Designing a nanobody against a LuxR-type helix-turn-helix domain

How does a binder grip a surface where greasy side chains lie among charged and polar ones? On this HTH luxR-type domain-containing protein from Pedobacter, the site mixes leucines and a valine with acids, bases and a glutamine. Covering the first kind is usually rewarding, while burying the second without a partner is costly. Nothing here has been made or assayed: all structures and binding effects are computed.

Target sequence: MMNEPKIKSALYTKMPAELRRVKIFSSRELEILRLLAEGLDSKQIGEVLYLSTLTVRKHRQNMQIRHRCSNTAALISFAFRSGFLT

Starting nanobody: QVQLQESGGGLVQTGGSLRLSCKASGRTDSIHVIAWSRQAPGKQREFVASINVLSGSAYYSGSVKGRFTVSRDNAKETVYLQMNDLKPEDSAVYYCAAIPKRGRRIRNGRRVYWGRGTQVTVSS

The predicted pose of the binder on its target:
């Protein structure tokens, strides 16, 4: 099977169920990522999700650190390549 | 300035359907994203769905994905939320919000405008 467009699906589905449950992004993080991908800033995201701006910024920073992304664009790109955003 | 008015709420049986409308007026050419949220009594407001009004790209929370569809009618300056297979857990006041385009101005071009809400009640 060619790997580039489907590699994440093939590798992910071969993982044991317990390892696939290791959260790469929480439900809240995915909501923030989607809105970031639409161009919203942390204040706007906070208003939409009923979170403080500081809380949104902390989520963004934590995701960037955890996934070793240097900026928001890299984080969004990673999420798309990994199949968490479509 | 943007004003939003939700409509279409009501009482419906479990498994039923409703279509909510969010009609925008005012500086509607400044709107980039319309989002739906909801708030049940005693709970925090939660995200439901959003649509980019320029591209038509939509996103849904996990709890409603597959059951709800957001769509737009730019000629009527209206966004719809089609809610199918409704459950008692979907009972809430539903709000639409307008997120303006990122403008050249540094201030206030990023505020979110909220509607007044419409009640949806799903009976067992």
């Amino acid at each position: 099977m060619m790997n580039e467009p489907k590699i994440k699906s093939a590798l992910y589905t071969k993982m044991p169920a317990e390892l696939r449950r290791v959260k790469i992004f929480s439900s809240r993080e995915l909501e923030i990522l989607r809105l970031l991908a639409e161009g919203l800033d942390s204040k706007q995201i906070g208003e939409v999700l009923y979170l403080s701006t500081l809380t949104v910024r902390k989520h963004r920073q934590n995701m960037q650190i955890r996934h070793r992304c240097s900026n928001t664009a890299a984080l969004i790109s990673f999420a798309f390549r990994s199949g968490f955003l479509t | 300035q943007v004003q939003l008015q939700e409509s279409g709420g009501g009482l419906v049986q479990t498994g039923g359907s409703l279509r909510l409308s969010c009609k925008a007026s005012g500086r509607t050419d400044s709107i980039h994203v319309i989002a739906w949220s909801r708030q049940a009594p005693g709970k925090q407001r939660e995200f439901v769905a959003s649509i980019n009004v320029l591209s038509g790209s939509a996103y849904y929370s996990g709890s409603v994905k597959g059951r709800f569809t957001v769509s737009r009618d730019n000629a009527k300056e209206t966004v719809y939320l089609q809610m199918n297979d409704l459950k008692p857990e979907d009972s809430a006041v539903y709000y639409c919000a307008a997120i303006p385009k990122r403008g050249r101005r540094i201030r206030n071009g990023r505020r979110v405008y909220w509607g007044r809400g419409t009640q949806v009640t799903v009976s067992s």

Numbering is sequential along each chain, not by an antibody scheme. Swaps are always in the binder, and the parent sequence is the best design so far. At the start, the binder's framework rests on target E31, E47, V48, L49 and Y50, its CDR2 meets target R34 and E38, and its CDR3 covers the stretch from target L40 to V48.

1. Binder H32 in CDR1 grazes target E38, Y59 in CDR2 rests on target R34, and R111 in CDR3 has no lasting contact. Do H32→F, Y59→H and R111→P together give the target a stronger partner than the starting design? Yes, a stronger one is predicted, and this mutant becomes the parent sequence. F32 lies against target E38 and G39, H59 keeps R34 and adds a hydrogen bond to E38, and P111 makes no steady contact. Binder S57 also gains a hydrogen bond to target E38, and the binder's P100 backbone gains one to target Q44. Better pairing of E38 may help, but no single swap can take the credit.

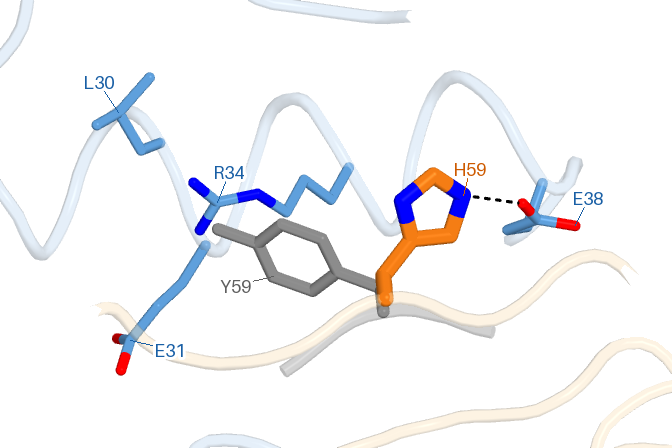
Y59→H near target L30, E31, R34 and E38, with the old side chain gray, the new one orange and target residues blue. Here and below, any dashes link polar atoms that lie close in one sampled model; a bond that most other predictions lack is treated as absent in the text.

2. Binder I99 in CDR3 sits against target L40, Q44 and V48. Is the I99→F mutant a stronger binder than the parent sequence? No, it is predicted to be weaker. It has no reliable bound arrangement, so its contacts are unknown. A rigid ring may be too bulky for this spot.

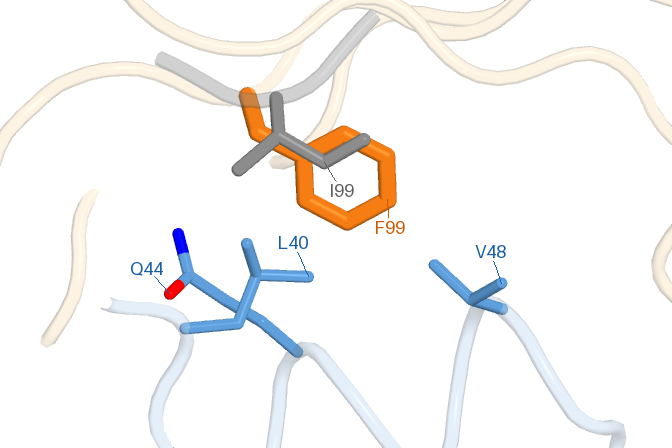
I99→F with target L40, Q44 and V48.

3. Binder F32 lies against target E38 and G39. How would you characterise the effect of F32→E? Strongly unfavourable: predicted binding suffers badly. The mutant cannot be placed on the target with confidence. A carboxylate here would probably be repelled by E38, besides giving up a nonpolar surface.

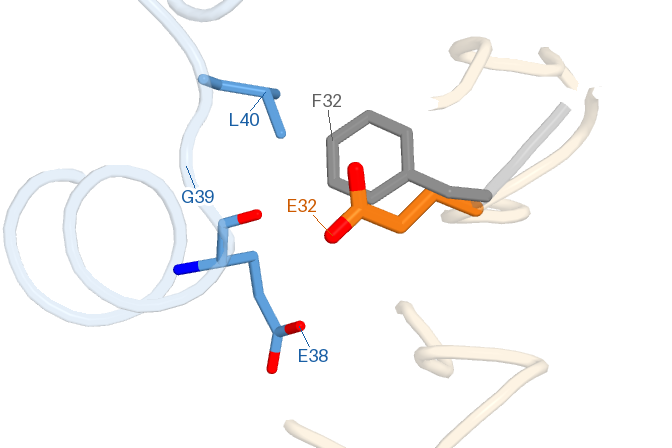
F32→E with target E38, G39 and L40.

4. Binder N52 in CDR2 hydrogen-bonds to target E38. Tighter or looser binding after N52→R? Much looser, by prediction. No trustworthy complex emerges. Although arginine complements an acid in charge, it is probably too long to sit where the short amide does.

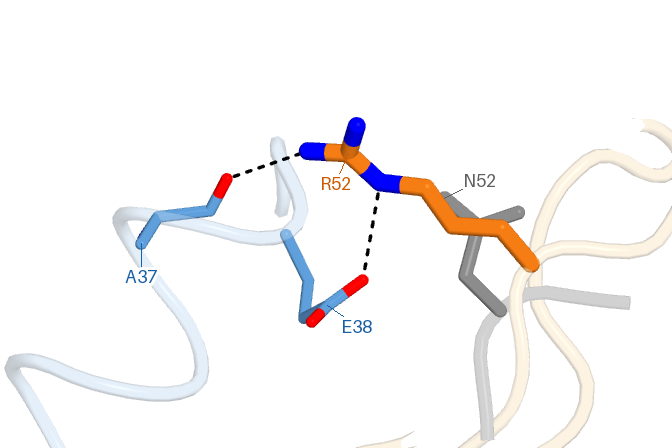
N52→R with target A37 and E38.

5. Binder F32 still covers target E38 and G39. If the F32→Y mutant were built, would it beat the parent sequence? Probably not; it is expected to fall short. Its position on the target is uncertain. Tyrosine adds only a hydroxyl, which may lack either room or a hydrogen-bonding partner.

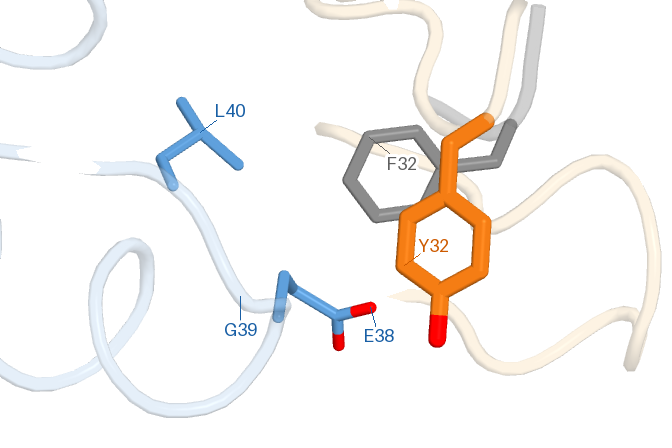
F32→Y with target E38, G39 and L40.

6. Could you check whether F32→M, replacing that same ring over target E38 and G39, gives the target a stronger partner? No, a roughly equivalent one in the model, so F32 stays. Methionine keeps the contact with G39, though not with E38. Nonpolar character therefore seems to matter more here than aromaticity.

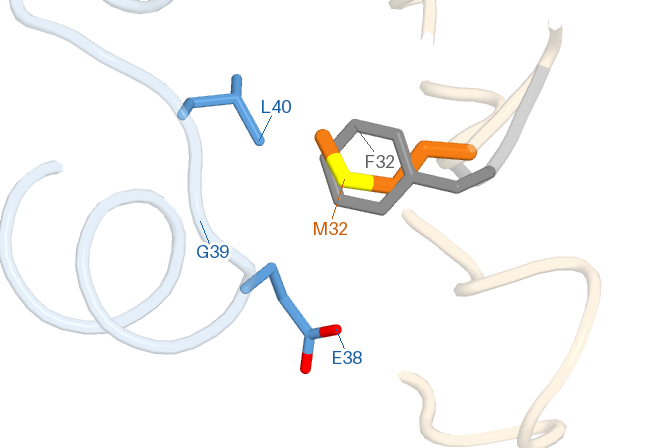
F32→M with target E38, G39 and L40.

7. Binder S57 in CDR2 hydrogen-bonds to target E38. Is the S57→T mutant a stronger binder than the parent sequence? No, it is predicted to be about equal, and serine stays. Threonine leans on E38 without the hydrogen bond, suggesting that this bond is dispensable or that the new packing makes up for it.

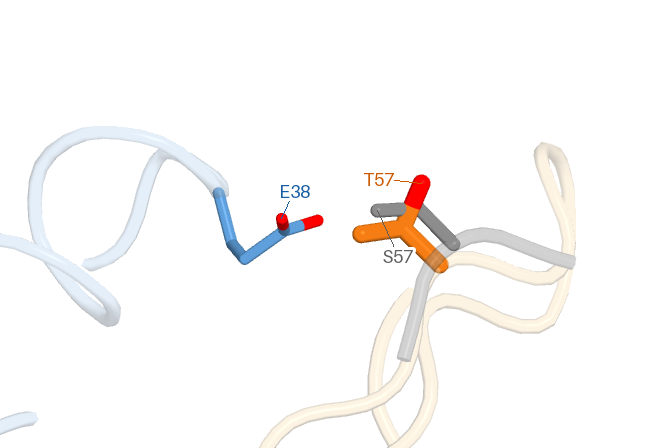
S57→T with target E38.

8. What is the effect of N52→F, which replaces the binder amide hydrogen-bonded to target E38? Very unfavourable: modelled binding falls sharply. No dependable pose is found. Phenylalanine cannot supply that bond and, like arginine, is much larger than asparagine, so the position probably needs a compact donor.

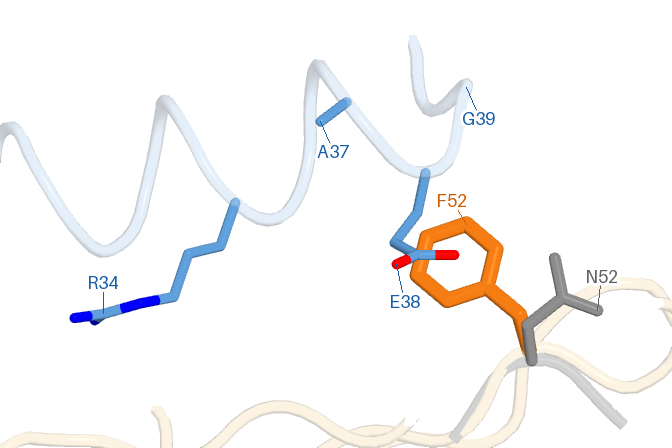
N52→F, laid onto the earlier design's pose, with target R34, A37, E38 and G39.

9. In the parent sequence, binder R110 in CDR3 only brushes target Q44. Tighter or looser after R110→T? Neither, really, as computed, and arginine is retained. Threonine makes no lasting contact. The starting design's salt bridge from R110 to target D41 is already absent in this parent, so there is probably little to lose.

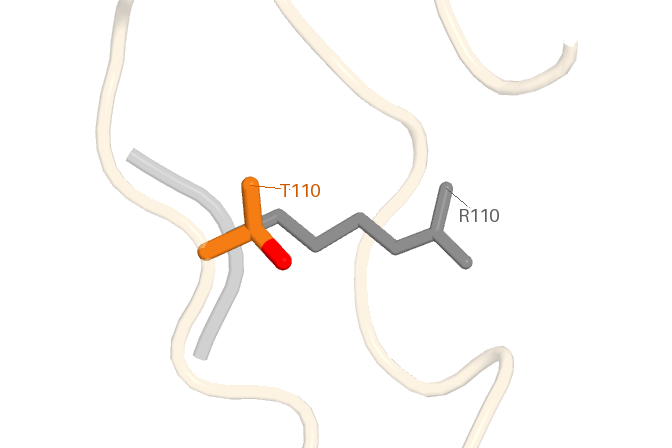
R110→T, with no target residue close enough to draw.

10. Binder N52 and S57 both hydrogen-bond to target E38, while I99 touches target L40, Q44 and V48. Would a mutant carrying N52→E, S57→Y and I99→R beat the parent sequence? Probably not; it is predicted to fall far short. It has no convincing bound pose. An acid facing E38, a large ring replacing serine and a charge on a greasy patch could each do harm, and their effects cannot be separated.

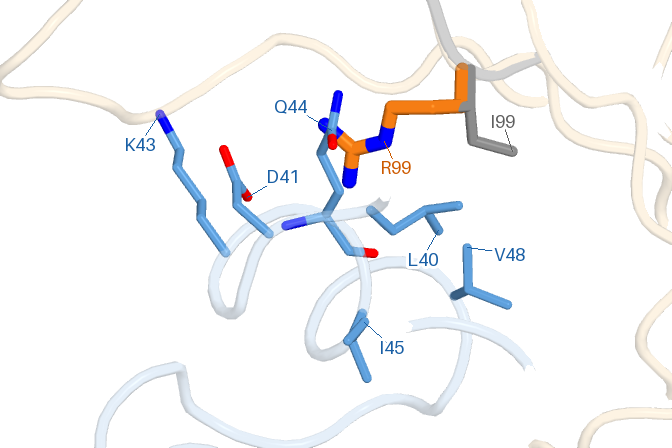
I99→R, laid onto the earlier design's pose, with target L40, D41, K43, Q44, I45 and V48.

11. Binder P100 in CDR3 hydrogen-bonds to target Q44 through its backbone. Does P100→D give the target a stronger partner? Yes, a stronger one is predicted, and this is the new parent sequence. The backbone bond persists, and the changes lie elsewhere. Binder R110 gains a hydrogen bond to the backbone of target G39 and a salt bridge to D41, while binder A35 picks up target V48 as I99 loses it. Removing proline's constraint may let the loop settle differently.

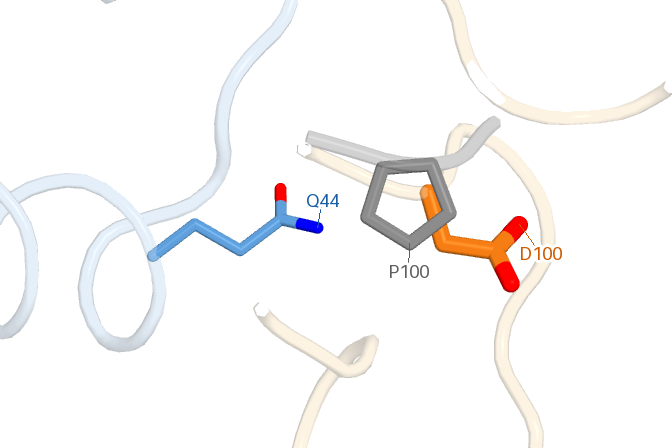
P100→D with target Q44.

12. Binder G103 in CDR3 has no steady contact with the target. Is the G103→R mutant a stronger binder than the parent sequence? Yes, much stronger by prediction, and it is carried forward. Yet R103 has no steady contact either. Binder I99 regains target V48, while R110 loses its salt bridge to target D41 and a hydrogen bond to target Q44. These contacts do not explain the gain; replacing a flexible glycine might steady the loop.

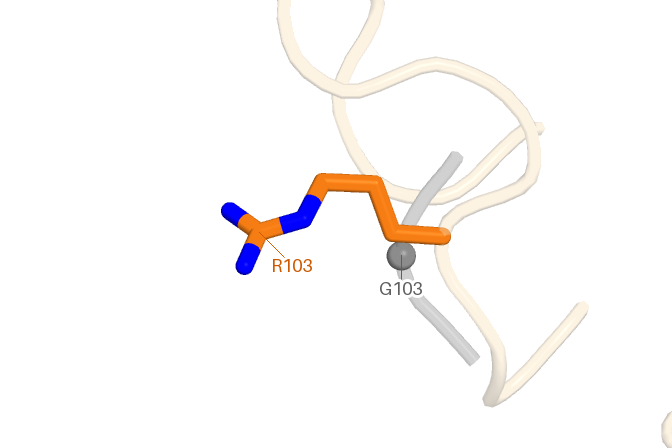
G103→R, with no target residue close enough to draw.

13. Binder H59 touches target R34 and hydrogen-bonds to E38, and the backbones of binder D100 and P111 now both bond to target Q44. How would you characterise H59→Y, D100→R and P111→S together? Unfavourable: predicted binding suffers. Y59 keeps only R34, while R100 and S111 still bond to target Q44. Binder R102 gains a salt bridge to target D41, but binder A35 leaves target V48, and R110 loses its hydrogen bonds with target G39 and Q44. Those losses plausibly outweigh the new ion pair, though no one swap can be blamed.

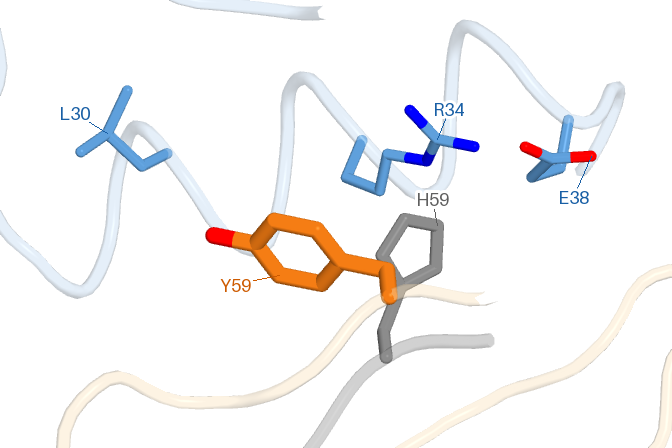
H59→Y with target L30, R34 and E38.

14. Binder S30 in CDR1 makes no lasting contact. Tighter or looser after S30→G? Neither, really, in the model, so serine remains. Glycine also stays clear of the target, and the position appears to lie outside the interface.

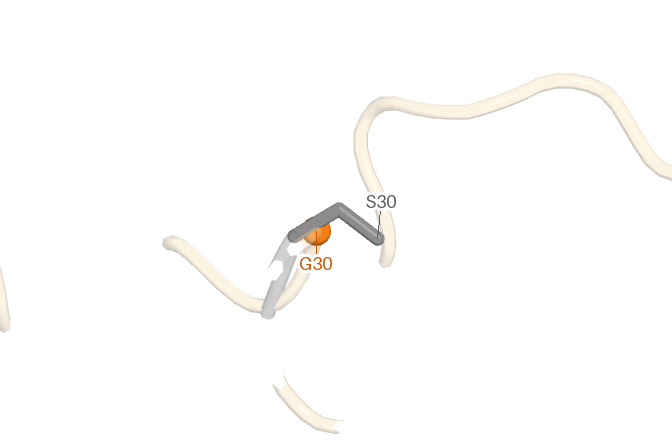
S30→G, with no target residue close enough to draw.

15. Binder P111 bonds to target Q44 through its backbone. Would P111→S on its own beat the parent sequence? Probably not; it is expected to fall well short. Serine still hydrogen-bonds to target Q44, but neighbouring R110 loses its bond to the target's G39 backbone, along with its own backbone bond and packing with Q44. Proline likely holds this stretch in shape. The drop is larger than in the triple mutant containing the same swap, so effects need not simply add.

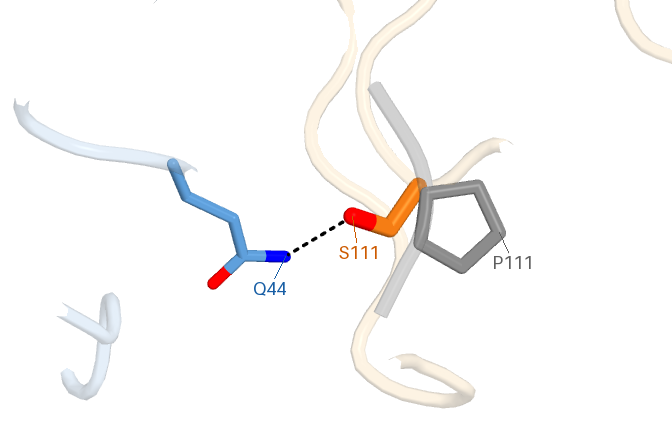
P111→S with target Q44.

16. Binder L54 in CDR2 has no steady hold on the target. Does L54→N make a stronger partner? No, the two are computed to be about equivalent, and leucine stays. Asparagine finds no regular contact either, which probably explains why the change in polarity matters so little.

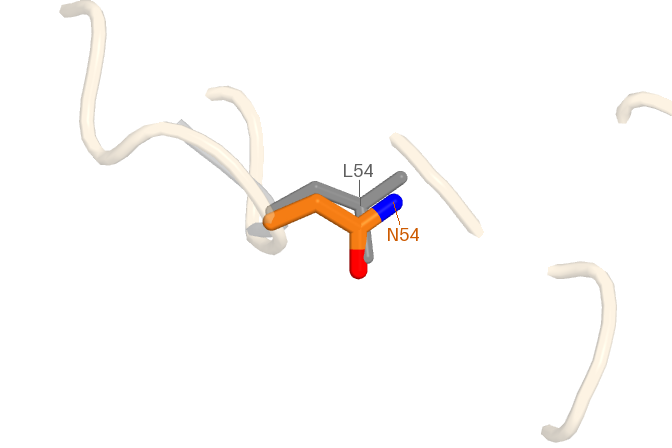
L54→N, with no target residue close enough to draw.

17. Binder I99 rests on target L40, Q44 and V48. Is the I99→A mutant a stronger binder than the parent sequence? No, it is predicted to be about level, and isoleucine is kept. Alanine touches only L40. Considering the phenylalanine result in an earlier parent, this spot seems to tolerate lost bulk better than added bulk.

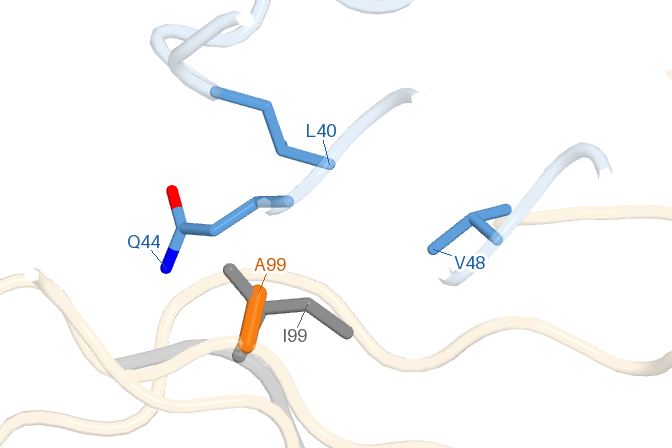
I99→A with target L40, Q44 and V48.

18. Binder N108 in CDR3 just skims target K43. What is the effect of N108→L? Neutral: modelled binding is essentially unaltered, and the parent sequence stands. Leucine likewise only skims K43, and binder I99 loses target V48 at no evident cost. Position 108 is probably too peripheral to matter much.

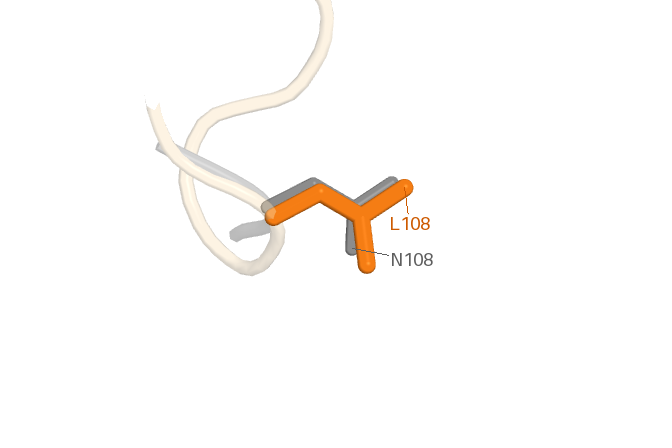
N108→L, with no target residue close enough to draw.

The best design overall is the mutant from paragraph 12, carrying H32→F, Y59→H, P100→D, G103→R and R111→P. It is predicted to bind far better than the starting nanobody, with a confidently modelled interface.

Final sequence: QVQLQESGGGLVQTGGSLRLSCKASGRTDSIFVIAWSRQAPGKQREFVASINVLSGSAHYSGSVKGRFTVSRDNAKETVYLQMNDLKPEDSAVYYCAAIDKRRRRIRNGRPVYWGRGTQVTVSS

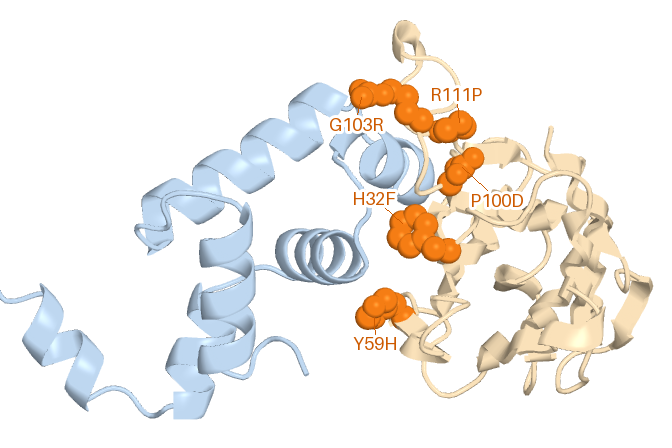
The whole final complex, with the target pale blue, the binder pale orange and side chains that differ from the start as orange spheres.

What does this target want from a binder? The predictions favour compact hydrogen-bond donors around target E38, supplied by binder N52, S57 and H59, with H59 also resting on target R34. Of these, N52 tolerates none of the replacements tried, while position 57 accepts threonine. Over target G39 and L40, they favour a nonpolar side chain at binder position 32, either phenylalanine or methionine. A small or medium aliphatic residue suits position 99, near target L40 and V48. Binder V33, A35, F47 and Q44 extend the cover across target L40, V48, L49 and Y50, and V112 and W114 meet target E47, though none of these is varied.

In CDR3, the predictions favour D100, R103 and P111, apparently for a loop shape that presents the backbone at 100, 110 and 111 to target Q44 and lets R110 reach target G39. A salt bridge to target D41 appears optional, and binder positions 30, 54 and 108 are indifferent to the swaps tried. The choices to avoid are glutamate or tyrosine at 32, bulky residues at 52, phenylalanine at 99 and serine in place of proline at 111.